User: How does my starting nanobody sit on its target, the addiction module toxin RelE from the Patescibacteria group?

Target: MFENLKTTIYYYTFSGRENPIKEFLDSLEETQQVKVLRLFQSIEEYGLQAVAPHLKKVTGTPLWEMRILGKDNIRIFYVVPKKNAVLVLHGFIKKKQKTPRGEIDLALQRYDKWKRGLTG

Starting nanobody: EVQLVESGGGLVQPGGSLRLSCAASGFTGPFFVYSWVRQAPGKGLEWIGRIIRGIIIKYNPSLQSLVTISRDNSKNTLYLQMNSLRAEDTATYYCARGDWINSPPDYWGQGTTVTVSS

The two are predicted to dock like this:
């Protein structure tokens, strides 16, 4: 029996009809979308460690942050809910040097809802 | 509005190659996922692979060595290249579209039949 070494990425949804991660991606320029999707693909194929330079812990929270390096300022909050799984909660464009607390709070709210099973 | 028409099927000898096409109209919106799926006679659906935003491709691991998915943006056409075909690859091949990476397809083409026989 072969083990499946791939990581599965889950995307937060609301009520099964709204997909805020898709809406975020749809708002990006095509080159930005490709960068994010290639990062997701690398995580799926080789795990989070393969993209370590893109990752940062959000201090004082269960959240982690994926960063698209360079000029794009794209940030994606996620958690690791179980082995070989990544739950993407929120994406945004960072416009200031410091991450707005509202972005962190939104991601935390989504994670709490997901944990309670309220999405569906 | 979305219409998917597969073509390029037919009879091919074992060991041969074949390229299927999916003419897609209604390519609208900033994000979409297209899939190739096949169904052998008397069997269930088998996912071959998918293409996200025309660039990011993910394959069924069991078929990855046999197939290549590509896209021609200028013609709104998706391709499935199949190589080293065997009798077990005989199937109806479908192109399908979904709104999101993890969503099941909501639009299907009529399919094109590939027969691999001597």
């Amino acid at each position: 029996m072969f083990e499946n070494l791939k990581t599965t990425i889950y995307y937060y949804t609301f009520s099964g009809r709204e997909n805020p991660i898709k809406e975020f991606l749809d708002s990006l320029e095509e080159t930005q979308q490709v960068k994010v999707l290639r990062l997701f693909q690398s995580i799926e194929e080789y795990g989070l460690q393969a993209v370590a330079p893109h990752l940062k812990k959000v201090t004082g929270t269960p959240l982690w942050e994926m960063r698209i390096l360079g000029k794009d300022n794209i940030r994606i909050f996620y958690v690791v809910p179980k082995k070989n799984a990544v739950l993407v909660l929120h994406g945004f464009i960072k416009k200031k040097q410091k991450t707005p607390r509202g972005e962190i709070d939104l991601a935390l709210q989504r994670y709490d809802k997901w944990k309670r099973g309220l999405t569906g | 509005e979305v219409q998917l028409v597969e073509s390029g099927g037919g009879l091919v000898q074992p060991g041969g190659s074949l390229r299927l096409s999916c003419a897609a109209s209604g390519f609208t919106g900033p994000f979409f996922v297209y899939s190739w799926v096949r169904q052998a006679p008397g069997k269930g659906l088998e996912w071959i692979g998918r293409i996200i935003r025309g660039i990011i491709i993910k394959y069924n691991p069991s078929l990855q060595s046999l197939v290549t998915i590509s896209r021609d943006n200028s013609k709104n056409t998706l391709y499935l290249q199949m190589n080293s075909l065997r009798a077990e690859d005989t199937a109806t091949y479908y192109c399908a579209r979904g709104d999101w990476i993890n969503s099941p397809p909501d639009y299907w083409g009529q399919g094109t039949t590939v027969t691999v026989s001597s």

Expert: The model finds no reliable placement for it, so there are no starting contacts to describe. All structures and changes in binding here are computed, not measured. Numbering runs sequentially along each chain, without an antibody scheme, and each trial is compared with the baseline, the best design so far.

User: Trial 1 makes P30S in the binder's CDR1 loop and N102S in CDR3. What happens?

Expert: By the model, binding is about as likely as before. Serine removes proline's backbone constraint and shortens the asparagine, but neither design settles into a dependable pose. The start remains the baseline.

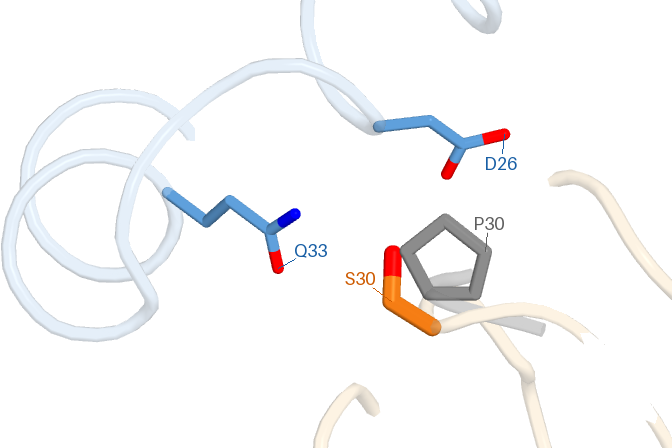
P30S with target Asp26 and Gln33, showing the old side chain in gray, the new one in orange and target residues in blue. Dashes in these pictures mark polar contacts in a single prediction; only those that persist from model to model count as bonds in the text.

User: What about F31R in CDR1 with W100V in CDR3?

Expert: The model makes this variant less likely to bind, so it is dropped. Two aromatic rings give way to a charge and a small branched group, though both poses are too uncertain to supply an explanation.

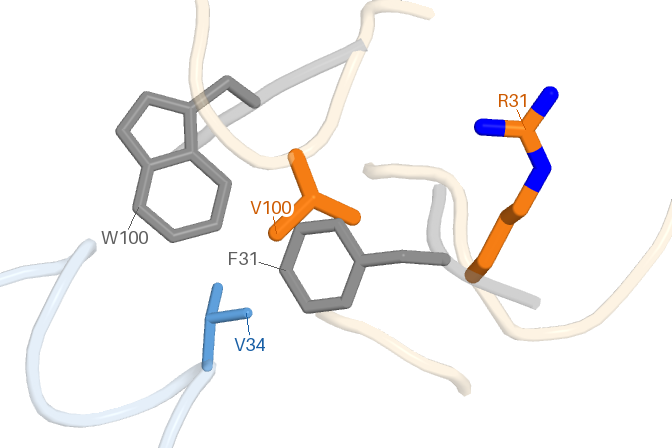
W100V and F31R with target Val34, the old binder overlaid on the new pose.

User: Trial 3 changes CDR2 with I52T, I55T, I56L and I57F. How does it fare?

Expert: Binding is predicted to be less likely, and the start stays. The threonines make a greasy loop more polar, while leucine and phenylalanine alter its shape. No trustworthy contacts show which matters.

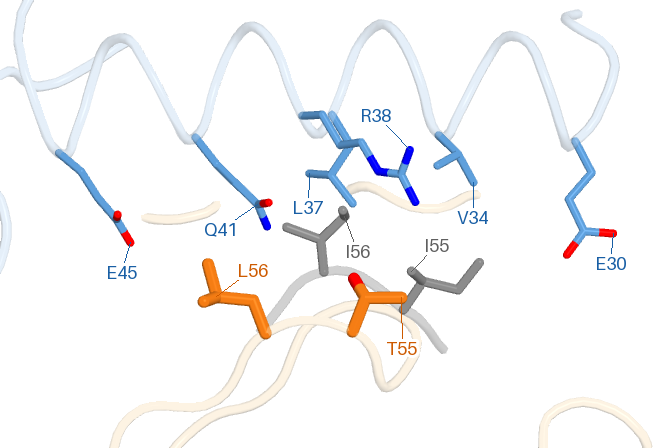
I56L and I55T with target Glu30, Val34, Leu37, Arg38, Gln41 and Glu45.

User: And P30N and F31E in CDR1, plus W100I in CDR3?

Expert: This is also less likely to bind, by the model, and is set aside. As in trial 2, binder Phe31 and Trp100 are both replaced, but the placement remains unresolved, and so does the cause.

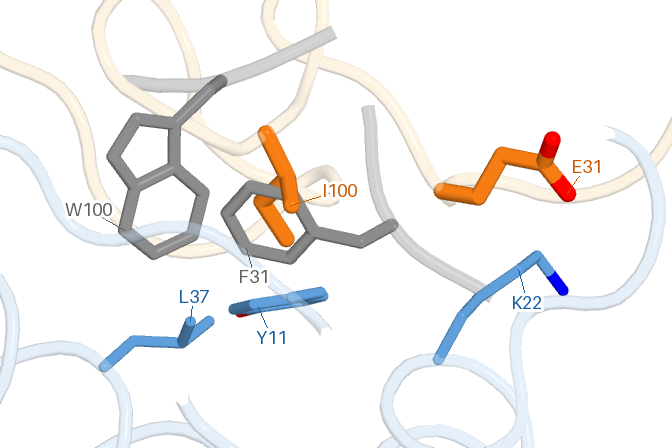
W100I and F31E with target Tyr11, Lys22 and Leu37, the old binder overlaid on the new pose.

User: Trial 5 has one mutation per loop: P30S, R53L and I101F. What follows?

Expert: The predicted chance of binding falls, leaving the baseline unchanged. The binder sheds a positive charge and gains hydrophobic surface, still without a reliable pose.

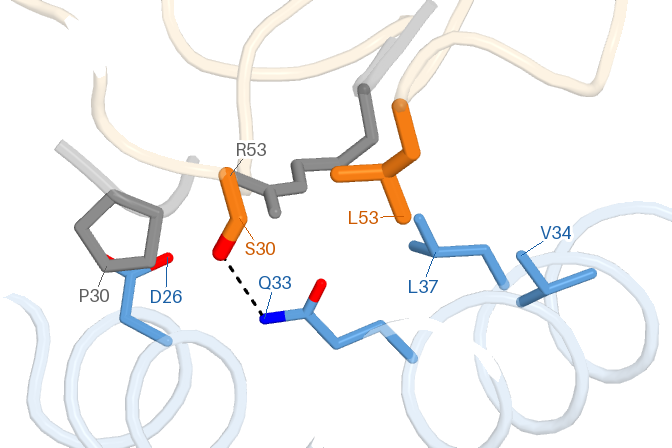
R53L and P30S with target Asp26, Gln33, Val34 and Leu37.

User: What if R53L comes with I52V in CDR2 and P30R in CDR1?

Expert: That design is more likely to bind, by the model, and becomes the baseline. A defined pose appears. Binder Arg30 hydrogen-bonds to the backbone of target Asp26 and Leu28, binder Leu53 rests against target Gln33 and Leu37, and binder Val52 grazes that same leucine.

Arginine is well suited to backbone carbonyls, and leucine to a helix's nonpolar face. Since R53L also appears in trial 5, its value may depend on the accompanying mutations.

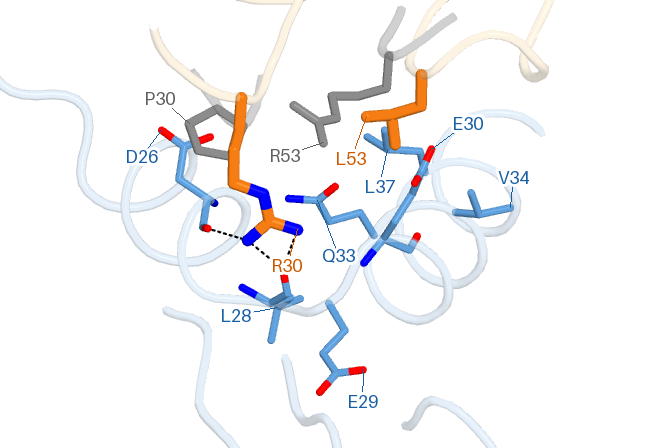
R53L and P30R with target Asp26, Leu28, Gln33, Val34 and Leu37.

User: Trial 7 makes R50H, I55R and I57T in CDR2. What is the result?

Expert: The modelled likelihood of binding is essentially unchanged, so the baseline stays. Binder position 50 loses a faint contact with target Glu44. Binder Arg55 lies against target Val34 as isoleucine does, and position 57 keeps its hydrogen bond to target Gln41, which uses the binder's backbone and so can outlast a side-chain swap.

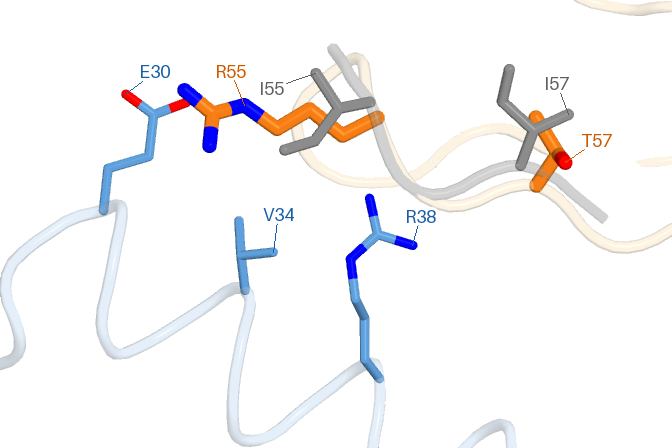
I55R and I57T with target Glu30, Val34 and Arg38.

User: And I57T paired with F31L in CDR1?

Expert: Binding becomes more likely in the model, and both mutations carry forward. Where binder Phe31 meets target Leu37, Leu31 instead nestles against target Leu25, Asp26 and Gln33. The backbone bond at binder position 57 persists, while binder Trp100 loses contact with target Ile21. The smaller leucine may fit this patch better, though it is not tested alone.

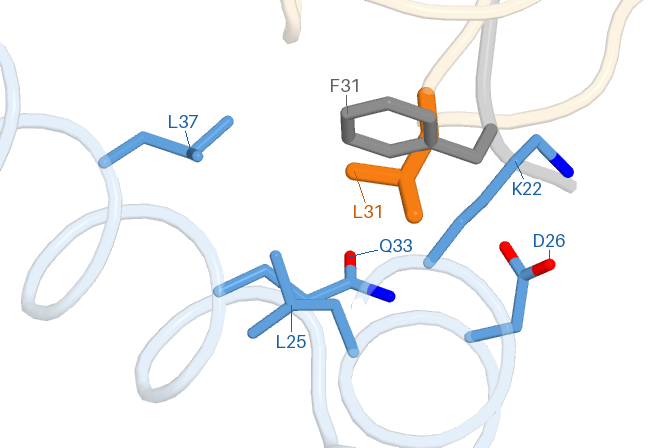
F31L with target Lys22, Leu25, Asp26, Gln33 and Leu37.

User: Trial 9 combines R30K in CDR1 with V52L, L53Y and I55E in CDR2. How does it compare?

Expert: It is far less likely to bind, by the model, and is discarded. Binder Lys30 touches target Gln33 but lacks arginine's hydrogen bonds to that residue and the Leu28 backbone. Binder positions 52 and 53 let go of target Leu37, and position 55 leaves target Val34. New hydrogen bonds, from binder Tyr53 to target Glu30 and from the binder's Gly54 backbone to target Arg38, apparently cannot compensate.

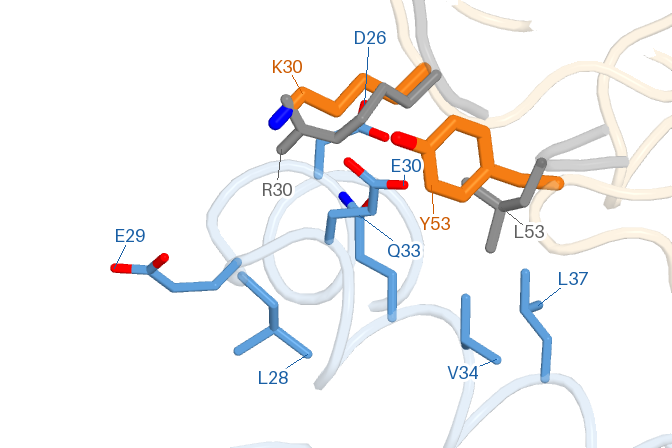
L53Y and R30K with target Leu28, Glu30, Gln33, Val34 and Leu37.

User: What do F32D in CDR1, I55V in CDR2, and W100Y and N102K in CDR3 do?

Expert: Together they raise the predicted chance of binding and form the new baseline. Binder Tyr100 lies against target Leu37, giving up tryptophan's contacts with target Tyr11, Lys22 and Leu25, and binder position 102 also leaves Tyr11.

Neighbors fill in: binder Ile101 meets target Tyr11 and Lys22, and binder Asp99 forms a salt bridge with that lysine. Binder Val55 retains target Val34, and position 32 still has no lasting contact. The CDR3 rearrangement may explain the gain, but no single mutation can be credited.

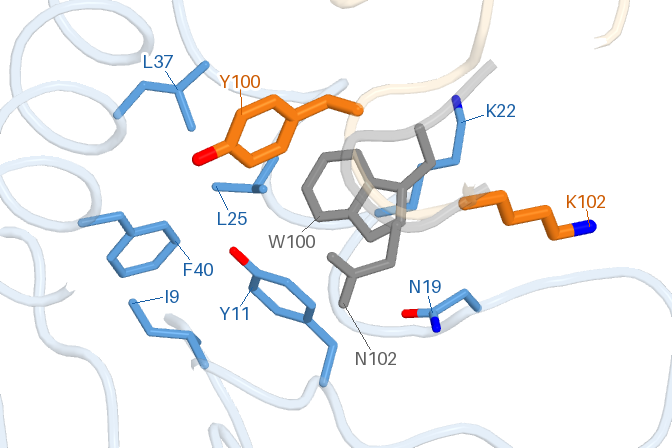
W100Y and N102K with target Tyr11, Lys22, Leu25, Leu37 and Phe40.

User: Trial 11 has R30V and L31V in CDR1 and Y100N in CDR3. What comes of it?

Expert: The model finds binding far less likely, so none is kept. The pose becomes uncertain. Valine cannot reproduce the side-chain hydrogen bonds of binder Arg30, and the smaller residues at 31 and 100 plausibly offer too little surface for target Leu25 and Leu37.

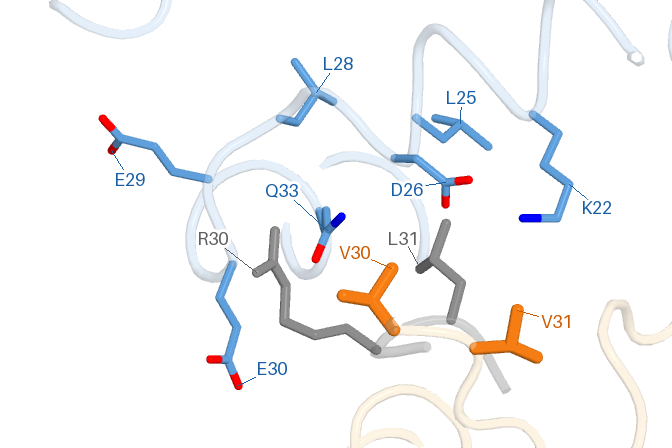
R30V and L31V with target Leu25, Asp26, Leu28, Glu30 and Gln33, the variant overlaid on the baseline's pose.

User: How about R30S and D32A in CDR1, with G54S in CDR2?

Expert: The predicted likelihood of binding drops sharply, and the baseline holds. Binder Ser30 only brushes target Asp26, losing arginine's hold on target Leu28, Glu30 and Gln33, and binder Val52 slips off target Leu37. Binder positions 32 and 54 have no stable contact either way. That points toward the lost arginine, although replacing glycine could also strain CDR2.

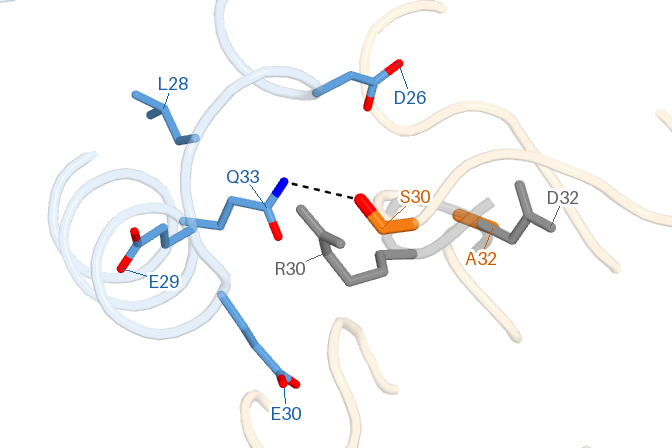
R30S and D32A with target Asp26, Leu28, Glu29, Glu30 and Gln33.

User: Trial 13 puts V52W, I56L and T57F into CDR2. What does the model say?

Expert: It rates the variant much less likely to bind, so the baseline stays. There, binder Val52 touches target Leu37, binder Ile56 spans target Val34, Leu37 and Arg38, and the binder's Thr57 backbone bonds to target Gln41. The variant has no dependable placement, perhaps because two large rings and altered branching spoil the fit against this helix.

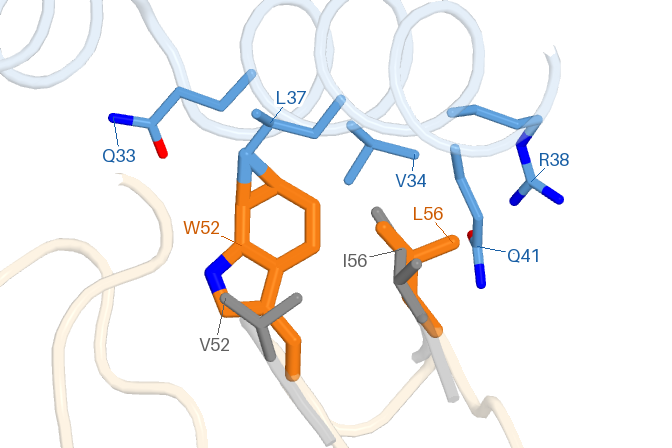
I56L and V52W with target Gln33, Val34, Leu37, Arg38 and Gln41.

User: And D99R, K102N and P105F, all in CDR3?

Expert: This design is more likely to bind, by the model, and takes over as the baseline. The pose shifts. Unlike the lysine, the restored binder Asn102 engages the target, touching Thr8 and hydrogen-bonding to Glu44 and the Ile9 backbone. Binder Arg50 gives up a hydrogen bond to target Gln41 and joins binder Lys58 in forming salt bridges with target Glu44. Binder Tyr100 moves from target Leu37 to Tyr11, binder Ile101 leaves target Lys22, and position 105 makes no consistent contact.

Binder Arg99, however, replaces a salt bridge to target Lys22 with a close pairing of like charges. The new polar network may outweigh that cost.

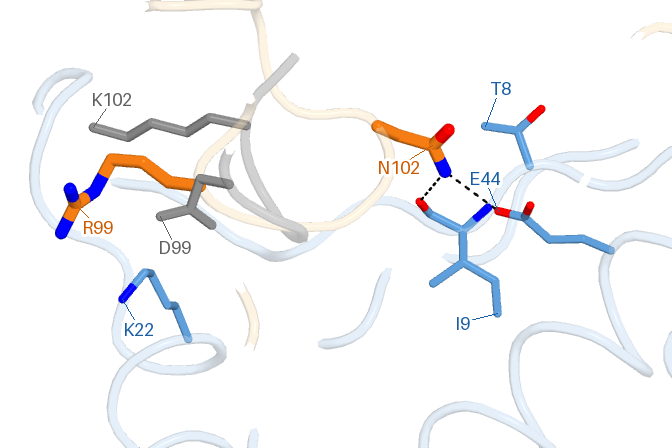
D99R and K102N with target Thr8, Ile9, Lys22 and Glu44.

User: Trial 15 spans the loops with R30S, V55I, R99D and N102G. Where does it land?

Expert: Binding is far less likely by the model, and the variant is dropped. In a shifted pose, binder Asp99 regains its bridge to target Lys22, but Gly102 loses all of asparagine's contacts and the bridges to target Glu44 vanish. Binder Ser30 bonds to target Asp26 instead of Gln33, binder Ile55 meets target Val34, and binder Tyr100 trades target Tyr11 for Leu37 and Phe40. Repairing one charge pair seems insufficient to offset these losses.

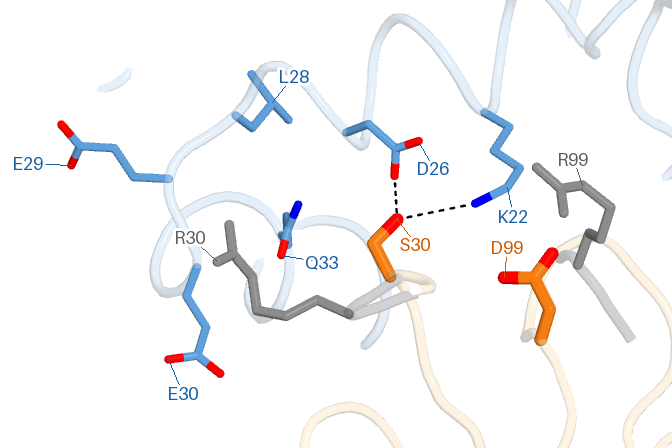
R30S and R99D with target Lys22, Asp26, Glu30 and Gln33.

User: What about R50Y and V55A in CDR2, with Y100F in CDR3?

Expert: They lower the modelled chance of binding and are not kept. Neutral binder Tyr50 merely skims target Glu44, without arginine's salt bridge, while position 55 still grazes target Arg38. Binder Phe100 gains target Leu25 and Leu37 but, lacking the hydroxyl, loses the hydrogen bond to target Asn19. Binder Ile101 also leaves target Ile9 and Tyr11, and binder Arg99 stops resting on target Lys22. The added nonpolar contact appears a poor trade.

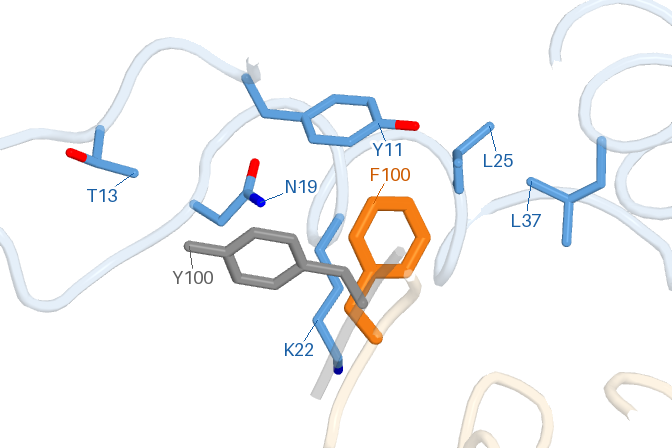
Y100F with target Tyr11, Thr13, Asn19, Lys22, Leu25 and Leu37.

User: Trial 17 makes R30N, I56L and Y100I, one in each loop. What happens?

Expert: The variant is predicted to be far less likely to bind, so the baseline stands. No reliable pose remains. The replaced residues grip separate target patches, around Gln33, Leu37 and Tyr11 respectively, so the mutations may loosen all three loops at once.

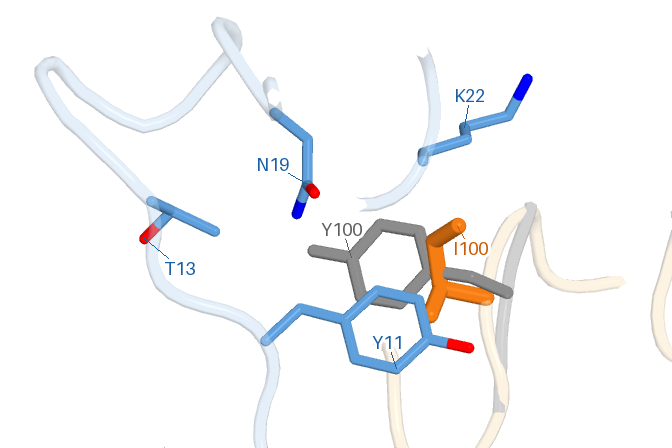
Y100I with target Tyr11, Thr13, Asn19 and Lys22, the variant overlaid on the baseline's pose.

User: And V55N and I56F in CDR2, plus N102S in CDR3?

Expert: The model gives a much lower chance of binding, and these are discarded. The pose moves, with binder Phe56 keeping target Val34, Leu37 and Arg38 but missing Gln41, and binder Asn55 losing a light touch on Arg38. Binder Ser102 only brushes target Met1, Glu3, Thr8 and Ile9, without asparagine's hydrogen bonds, and binder Lys58 loses its bridge to target Glu44. The weakened polar network probably contributes.

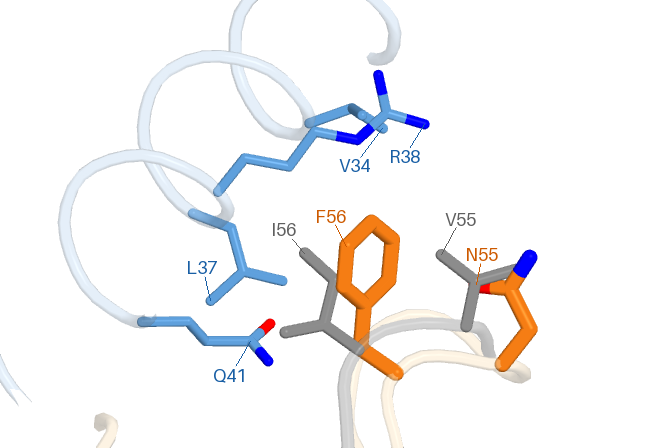
I56F and V55N with target Val34, Leu37, Arg38 and Gln41.

User: Trial 19 has R50P and V55I in CDR2 and N102R in CDR3. How does it do?

Expert: By the model it is far less likely to bind, and it is not adopted. Binder Arg50 and Asn102, both partners of target Glu44, are gone. Proline may distort the backbone and arginine may crowd the asparagine's site, but the pose is too uncertain to tell.

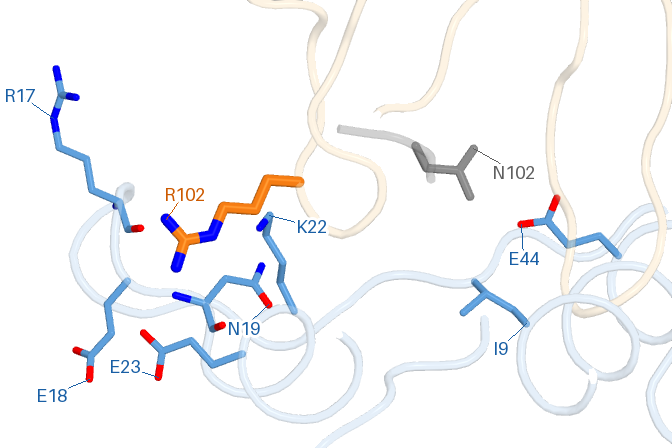
N102R with target Ile9, Arg17, Asn19, Lys22 and Glu44, the variant overlaid on the baseline's pose.

User: Which design is best overall?

Expert: The one from trial 14, which the model places confidently and finds far more likely to bind than the start. It carries P30R, F31L, F32D, I52V, R53L, I55V, I57T, D99R, W100Y and P105F.

Final nanobody: EVQLVESGGGLVQPGGSLRLSCAASGFTGRLDVYSWVRQAPGKGLEWIGRIVLGVITKYNPSLQSLVTISRDNSKNTLYLQMNSLRAEDTATYYCARGRYINSPFDYWGQGTTVTVSS

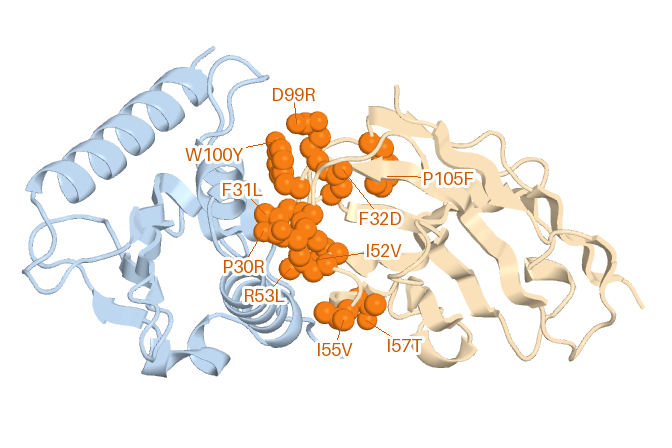
The final complex, with the target pale blue, the binder pale orange and side chains that differ from the start as orange spheres.

User: What does this target want from a binder?

Expert: The predictions favor an aliphatic center with polar anchors around it, although mutations always come in groups, so individual roles are inferred. Binder Leu53 and Ile56 cover the target helix around Val34 and Leu37, and binder Leu31 sits beside target Leu25. Binder Arg30 hydrogen-bonds to target Gln33, and the backbone at binder position 57 to target Gln41.

In CDR3, they favor tyrosine at 100, offering a ring to target Tyr11 and a hydrogen bond to Asn19, and isoleucine at 101 against target Ile9, Tyr11 and Phe40. Binder Asn102 links the target's Ile9 backbone and Glu44, whose charge is met by binder Arg50 and Lys58.

The predictions disfavor combinations that replace binder Arg30, put aromatic bulk at 52, 53 or 56, or strip target Glu44 of its hydrogen-bonding and positively charged partners.